# Fitting a minibinder to a Flavobacteriaceae thioredoxin domain-containing protein

How can a small protein cover greasy side chains without stranding the polar groups among them? That is the problem at this site on a thioredoxin domain-containing protein from a Flavobacteriaceae bacterium, where helices and loops mix aliphatic and aromatic residues with lysines, asparagines and exposed backbone.

The target sequence: MKKRWINIGVIVVLLLYWFTPLTYHLKLHANQILAPKPVISSADTKLKFEPWSLKDKNGIAFEFDESFQKPAFIFFFASWDIRSQAALHMIDKFYEKFHAEIDFYIVSNEDRELVVAYFEENDFGFSPMYYNLNESAPLAYKMNYSYLIDLNRNIRSEETQIQKWNSNQWFKTIEEFLKENE

The starting binder, 73 residues long: EYNEYEKKVIKILEKAIEYVEKSSDDDDDNVVKALLILFFAGIIVTGVFPDPPEKIISLFNRLKDKTFKKIFN

The predicted pose of the binder on its target:
Amino acid sequence: MKKRWINIGVIVVLLLYWFTPLTYHLKLHANQILAPKPVISSADTKLKFEPWSLKDKNGIAFEFDESFQKPAFIFFFASWDIRSQAALHMIDKFYEKFHAEIDFYIVSNEDRELVVAYFEENDFGFSPMYYNLNESAPLAYKMNYSYLIDLNRNIRSEETQIQKWNSNQWFKTIEEFLKENE
Amino acid sequence: EYNEYEKKVIKILEKAIEYVEKSSDDDDDNVVKALLILFFAGIIVTGVFPDPPEKIISLFNRLKDKTFKKIFN
């Protein structure tokens, strides 16, 4: 009798939860938990020497910093994509820890209005930037692609899917990477 | 071949199927556990993949069938 009531209660809660927007949070966390651990590779490929015009959070054009006084982390996102959203939350932890040592380029190809609406609902430490489809660029926009560029323009991490950028393993890897690039 | 997400989800679904298959059909606790497993498997598959590969769809349907068999005995 008592176990049956508990079992029935669980079934009812699952059914009610399934028909609510709370499944969004479960799906978001599933993407974060299942994301692979990022790695840093040897310096096989350099970022192309090509001017890159981006737009800042206000839609104002600026040039990608070619001085490489800091390493650059580049992530291409779409604010409507739950995988991108999961990654932005993980990158926020990475940004919190390393924004002084790494330049973060968090770039969408969406209209600014859509991205602003998403960012206003979230308290990210970084601001969105916008890909300029009308200009040449050293990297093509591809949703959920990421790049880590060292001080010599070497691509040291290139991923085609979101990664566990909030992991302690990644933070230790970045600390070692930063020491080697001093 | 399967990427890191797909490999992880395949492994999770295979373990889920094994667990549901090994559990007794006679215990109401095992029925609720199987329902919980199917629920979270559904969250993972629908939340991680816009277009899941055929193997993941097949494994999920197998898990669903095993779970419903346990409910409706």

Every structure and outcome here is computed, and nothing has been measured. Each candidate is made from the current lead, the best design so far, and compared with it. Mutations are always in the binder, and the residues they touch belong to the target.

## D28N and I71L

Asp28, in the binder's second helix, grazes the target's Asn7, while Ile71, in the third, has no steady contact. What follows from swapping them for asparagine and leucine?

The candidate scores above the starting design and becomes the current lead, carrying both mutations forward. Asn28 packs against Lys3 and hydrogen-bonds to Asn7, and Leu71 reaches Asn7 and Ile11. Both plausibly help secure this end of the target helix, though their contributions cannot be separated.

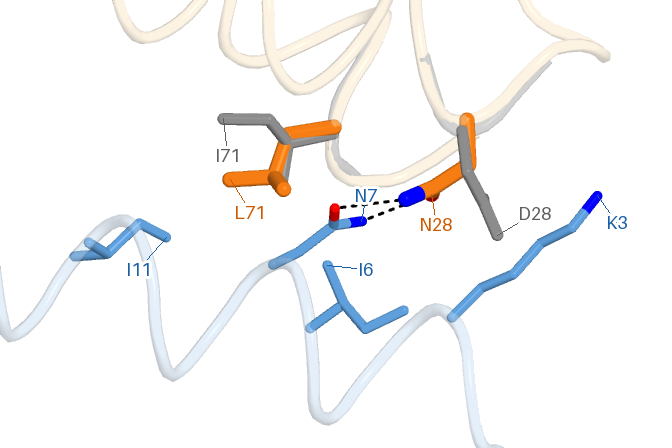
D28N and I71L near the target's Lys3, Asn7 and Ile11, with the old binder laid onto the new pose, old side chains gray, new ones orange and target residues blue. Only one of the repeated predictions is pictured each time, with dashes for its possible hydrogen bonds; the text goes by what most predictions agree on, which may be fewer bonds.

## T46M

Thr46, in the second helix, rests against the target's Trp18 and hydrogen-bonds to Lys27. How does methionine compare?

The modelled interaction gets weaker. Met46 still touches Trp18, but it has no hydroxyl to offer Lys27, and the lost hydrogen bond may explain the decline.

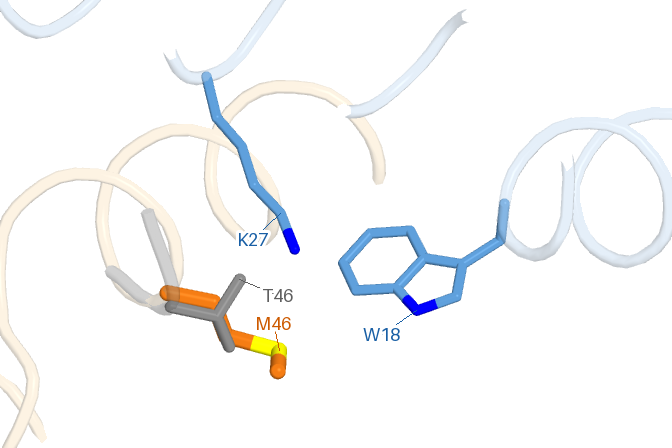
T46M beside the target's Trp18 and Lys27.

## L35K

Leu35, also in the second helix, packs against the target's Val10 and Ile11. What does lysine do here?

It is expected to reduce affinity sharply. Lys35 only brushes Val10, the binder's Asn28 loses Lys3 and Asn7, and Leu71 loses Ile11. A charge probably sits poorly on this nonpolar patch and unsettles the surrounding contacts.

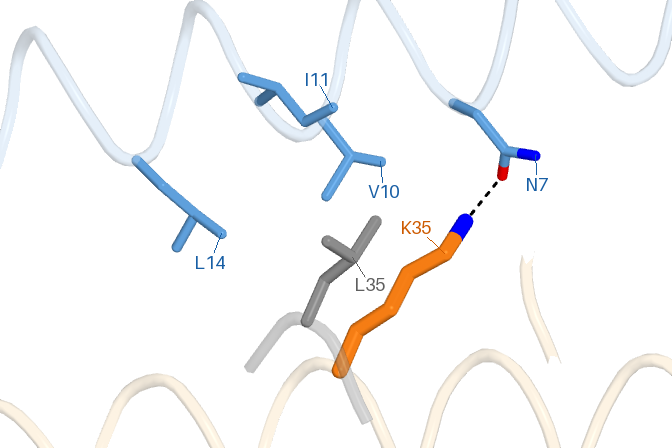
L35K with the target's Asn7, Val10, Ile11 and Leu14.

## K8I and N28T

Lys8, in the first helix, hydrogen-bonds to the backbone of the target's Leu34 and Ala35, close to the like-charged Lys164. Asn28 holds Lys3 and Asn7. How does the binder fare with isoleucine and threonine in their places?

It scores far below the current lead, and the model cannot place it confidently. Isoleucine cannot make lysine's side-chain hydrogen bonds, and threonine may be too short to reach Asn7. Either change could be responsible.

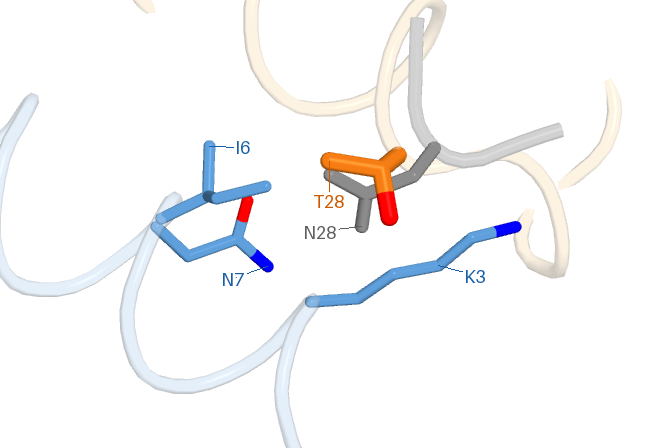
N28T near the target's Lys3, Ile6 and Asn7.

## V31I and V32Y

In the second helix, Val31 lightly touches the target's Asn7 and Val32 packs against Val10. What happens when both grow larger?

By the model, this candidate is less likely to bind. Ile31 still only grazes Asn7, Tyr32 finds no steady partner, and the binder's Leu36 loses Leu14. The ring may be too bulky for the space beside Val10, although it is not tested alone.

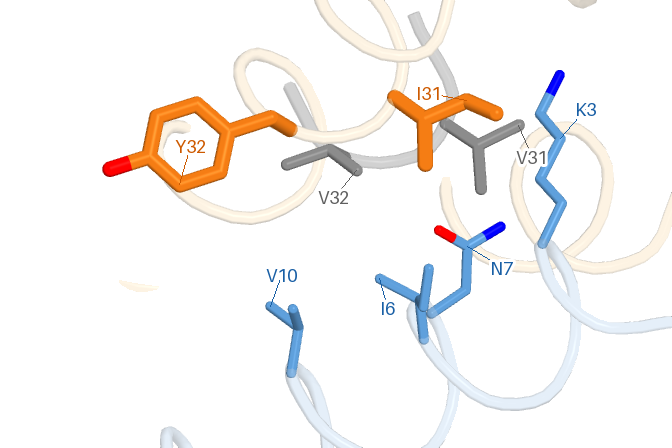
V31I and V32Y near the target's Lys3, Ile6, Asn7 and Val10.

## G47D

Gly47, late in the second helix, hydrogen-bonds through its backbone to the target's Asn31. What is the effect of giving it an acidic side chain?

The modelled interaction gets much weaker, with no reliable bound arrangement. Glycine probably permits a close approach that aspartate obstructs, even with the target's positive Lys27 and Arg83 in the vicinity.

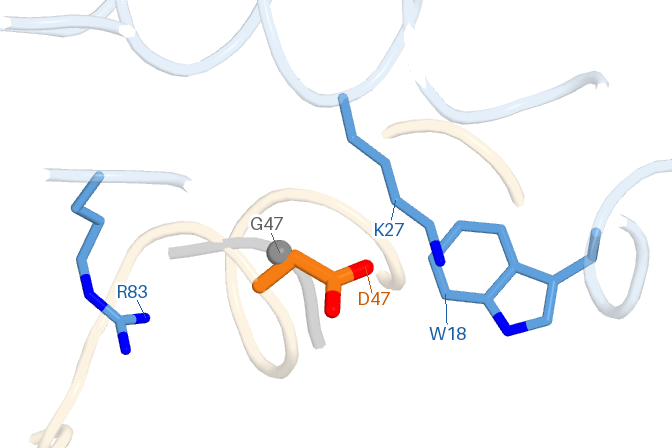
G47D with the target's Trp18, Lys27 and Arg83.

## F39V

Phe39, midway along the second helix, lies against the target's Leu14, Tyr17, Trp18 and Leu26. How does a smaller hydrophobic residue serve?

Valine is expected to reduce affinity greatly. It keeps Leu14 and Tyr17 but misses Trp18 and Leu26, while the binder's Asn28 loses its contacts and Leu35 loses Ile11. The broad ring seems to fill a space that valine cannot, steadying the whole helix.

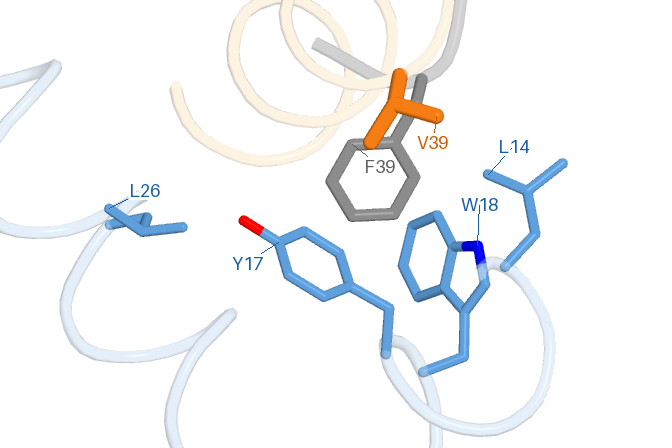
F39V among the target's Leu14, Tyr17, Trp18 and Leu26.

## K8A and I43T

Lys8 bonds to the target's backbone at Leu34 and Ala35, and Ile43, in the second helix, nestles among Trp18, Thr23, Leu26 and Lys27. What comes of shortening both?

The result scores far below the current lead. Ala8 hardly reaches Leu34, and Thr43 retains only Lys27. The binder's Ile44 and Thr46 also lose their packing on Leu34 and Trp18, respectively. Lost hydrogen bonds and lost hydrophobic cover could both contribute.

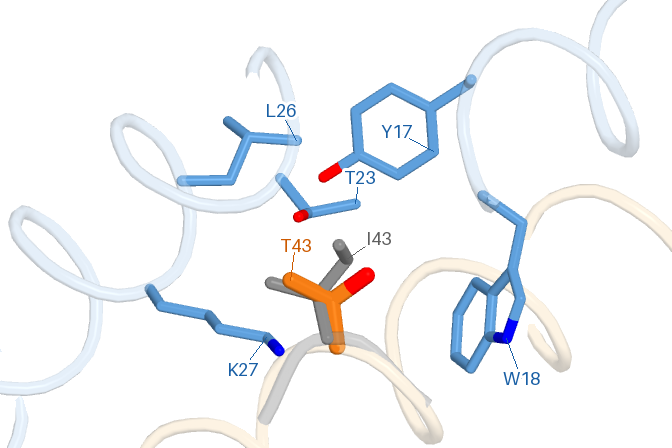
I43T with the target's Tyr17, Trp18, Thr23, Leu26 and Lys27.

## L36I

Leu36, in the second helix, packs against the target's Leu14. Does the position of its branch matter?

The candidate scores about level with the current lead and is not adopted. Ile36 only skims Leu14, and the binder's Ile44 loses Leu34, which suggests that neither contact carries much weight.

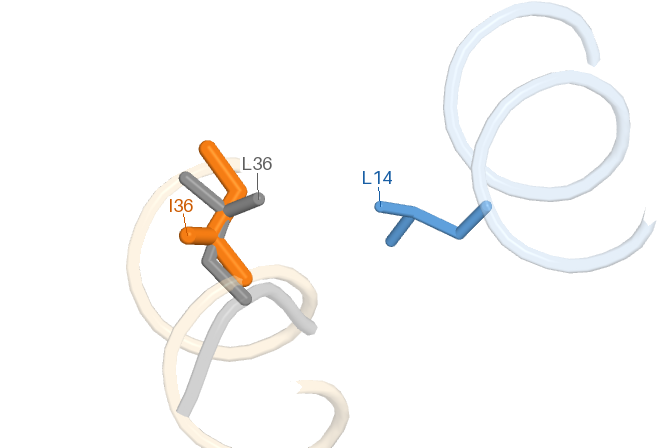
L36I beside the target's Leu14.

## Y5N and L71F

Tyr5, in the first helix, covers the target's Leu34, Ala35, Pro36 and Ile162, with hydrogen bonds involving Asn31 and Gln161. Leu71 touches Asn7 and Ile11. What if the first loses a ring and the second gains one?

The modelled interaction gets weaker. Asn5 touches Leu34 and bonds to the Ala35 backbone, while Phe71 lies on Ile6, Asn7 and Val10. The binder's Asn3 and Val9 gain contacts around Leu34, but Lys8 loses its backbone bonds and Asn28 loses Lys3. The binder appears to shift to a poorer fit, which either mutation could cause.

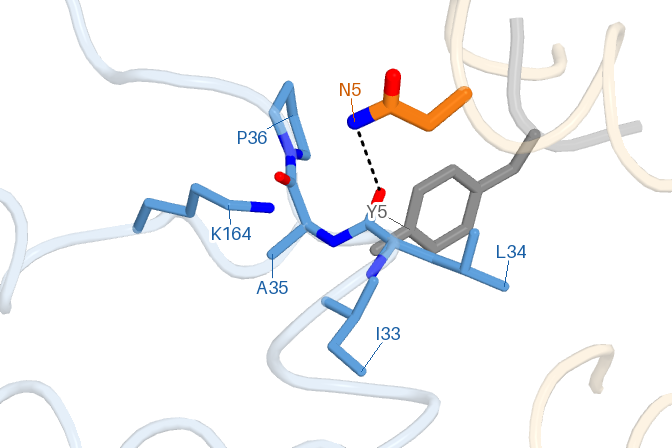
Y5N near the target's Leu34, Ala35 and Pro36, with the old binder laid onto the new pose.

## I44L

Ile44, in the second helix, rests on the target's Leu34. How does its isomer perform?

Leucine is expected to reduce affinity. It still touches Leu34, and the binder's Val48 now does too, so the contacts do not explain the decline.

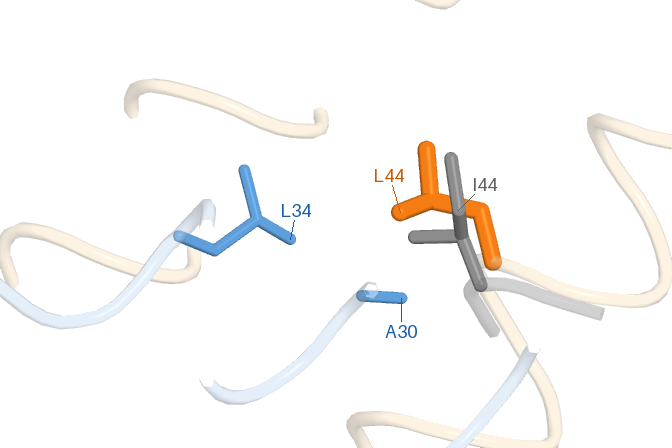
I44L beside the target's Ala30 and Leu34.

## Y5M

Tyr5 spans the target's Leu34 to Pro36 and Ile162, and hydrogen-bonds with Asn31 and Gln161. What does a flexible, nonpolar chain do in its place?

Methionine is expected to enhance affinity, and this candidate becomes the current lead. Met5 packs against Leu34, Ala35, Pro36 and Gln161. The tyrosine's hydrogen bonds disappear, as does the contact between the binder's Ile44 and Leu34. Methionine may simply mould to these loops more comfortably than a rigid ring.

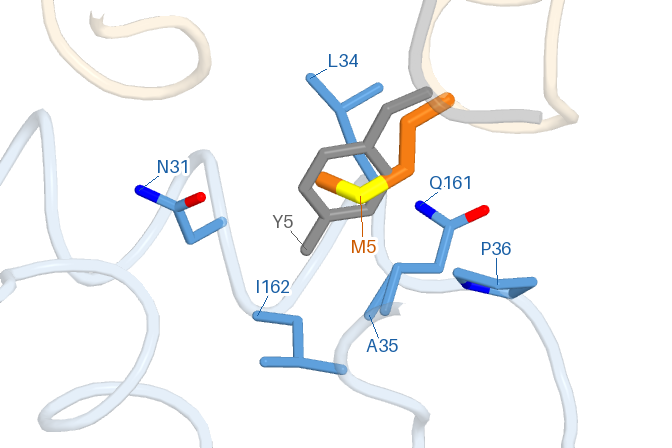
Y5M with the target's Asn31, Leu34, Ala35, Pro36, Gln161 and Ile162.

## M5A and L35Y

Met5 now covers the target's Leu34 to Pro36 and Gln161, and Leu35 sits on Val10 and Ile11. What results from shrinking one and enlarging the other?

The model finds binding much less likely. Ala5 scarcely touches Leu34, Tyr35 keeps only Ile11, and Lys8 loses its bond to the Leu34 backbone. The binder's Val31 gains Asn7, and Val48 gains Ala30 and Asn31, but these apparently cannot compensate. The blame cannot be divided between the mutations.

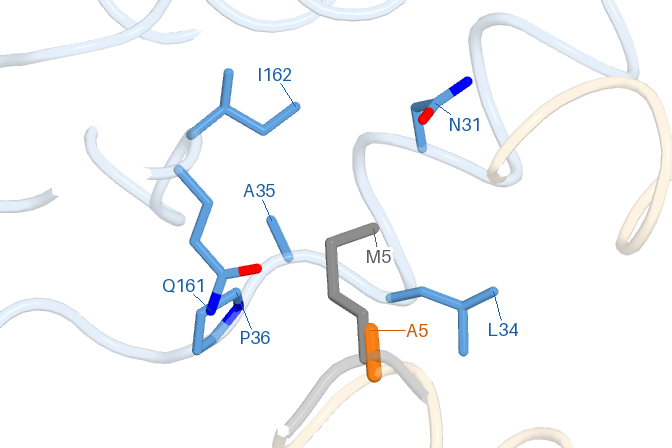
M5A near the target's Leu34, Ala35, Pro36 and Gln161.

## N28Y and V48H

At opposite ends of the second helix, Asn28 engages the target's Lys3 and Asn7, and Val48 grazes Ala30, Asn31, Leu34 and Arg83. How do rings at both positions behave?

The candidate scores far below the current lead and has no trustworthy placement on the target. Tyrosine may disrupt the bond to Asn7, or histidine may crowd the far end, but neither is isolated.

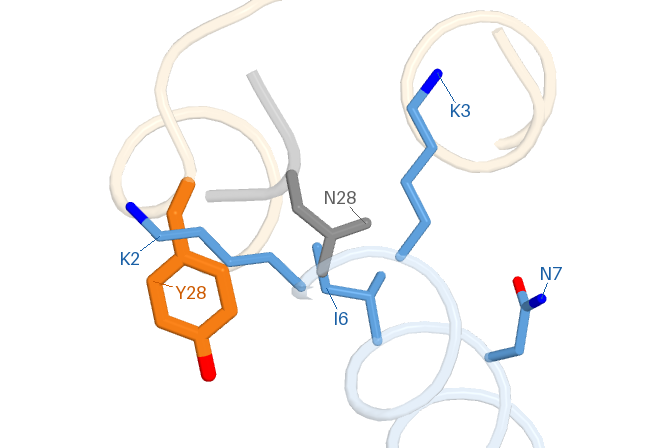
N28Y near the target's Lys2, Lys3, Ile6 and Asn7.

## E4D

Glu4, in the first helix, leans on the target's Pro36. What does a shorter acid change?

Predicted affinity stays about the same, and the current lead stands. Asp4 still touches Pro36, so length seems to matter little here. The binder's Phe39 regains a contact with Leu26 that the current lead lacks, without evident benefit.

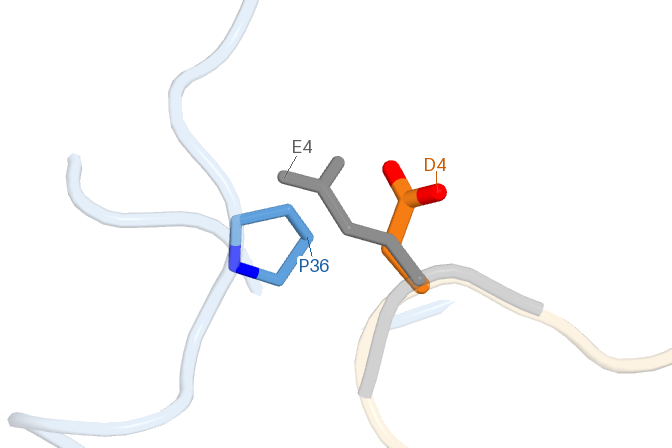
E4D beside the target's Pro36.

## L36V

Leu36 still packs against the target's Leu14. What is the effect of trimming it to valine?

The modelled interaction is essentially unchanged, so leucine stays. Val36 only brushes Leu14, while the binder's Phe39 picks up Leu26 and Thr46 bonds to Lys27. As with isoleucine, close packing at this position appears dispensable.

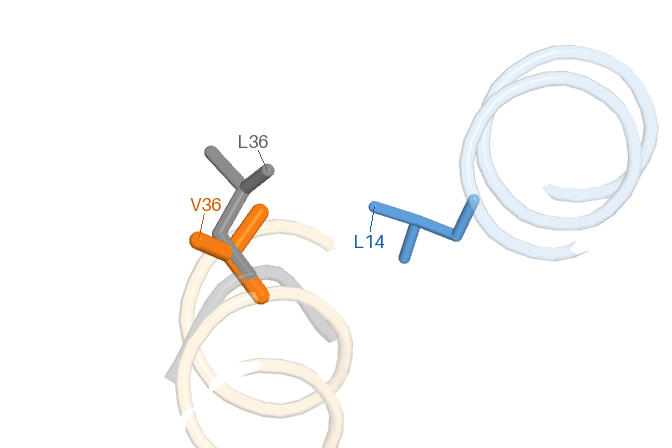
L36V beside the target's Leu14.

## F39Q and L71Y

Phe39 lies against the target's Leu14, Tyr17 and Trp18, and Leu71 against Asn7 and Ile11. How do more polar replacements fare?

Together they are expected to reduce affinity steeply. Gln39 keeps those neighbors and adds a hydrogen bond to Trp18, but Tyr71 has no steady contact. The binder's Asn28 and Leu35 suffer the same losses as with F39V, hinting that the missing phenyl ring matters, though L71Y may contribute.

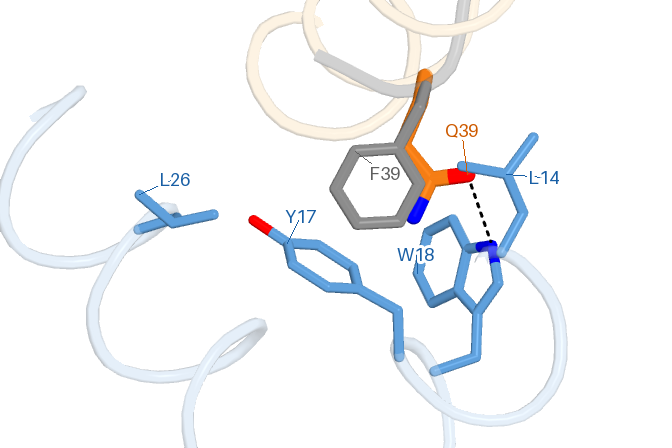
F39Q among the target's Leu14, Tyr17, Trp18 and Leu26.

## What this target wants

The best design combines Y5M, D28N and I71L. It scores far above the start, and its interface is predicted with confidence.

Its sequence: EYNEMEKKVIKILEKAIEYVEKSSDDDNDNVVKALLILFFAGIIVTGVFPDPPEKIISLFNRLKDKTFKKLFN

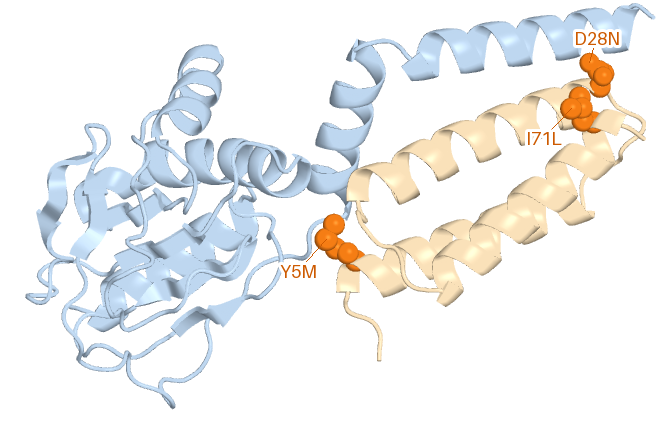
The final complex, with the target pale blue, the binder pale orange and side chains that differ from the start as orange spheres.

The predictions favor a nonpolar face on the binder's second helix: leucine at 35 against the target's Val10 and Ile11, phenylalanine at 39 against Leu14, Tyr17 and Trp18, and probably isoleucine at 43 between Trp18 and Lys27. They also prefer isoleucine to leucine at 44, threonine to methionine at 46, and glycine to aspartate at 47, beside the target's Asn31.

At one end of the interface, the model favors flexible methionine at 5 over the target's Leu34 to Pro36. Lys8 nearby seems worth keeping for its backbone bonding, though it is never changed alone. At the other end, the favored pair is Asn28 and Leu71, around the target's Lys3, Asn7 and Ile11. Positions 4 and 36 tolerate the conservative swaps tried.

The clearest things to avoid, by these predictions, are lysine at 35, a small residue at 39 and an acidic side chain at 47. New aromatic rings at 28, 32, 35, 48 or 71 also merit caution, although each appears only alongside another mutation.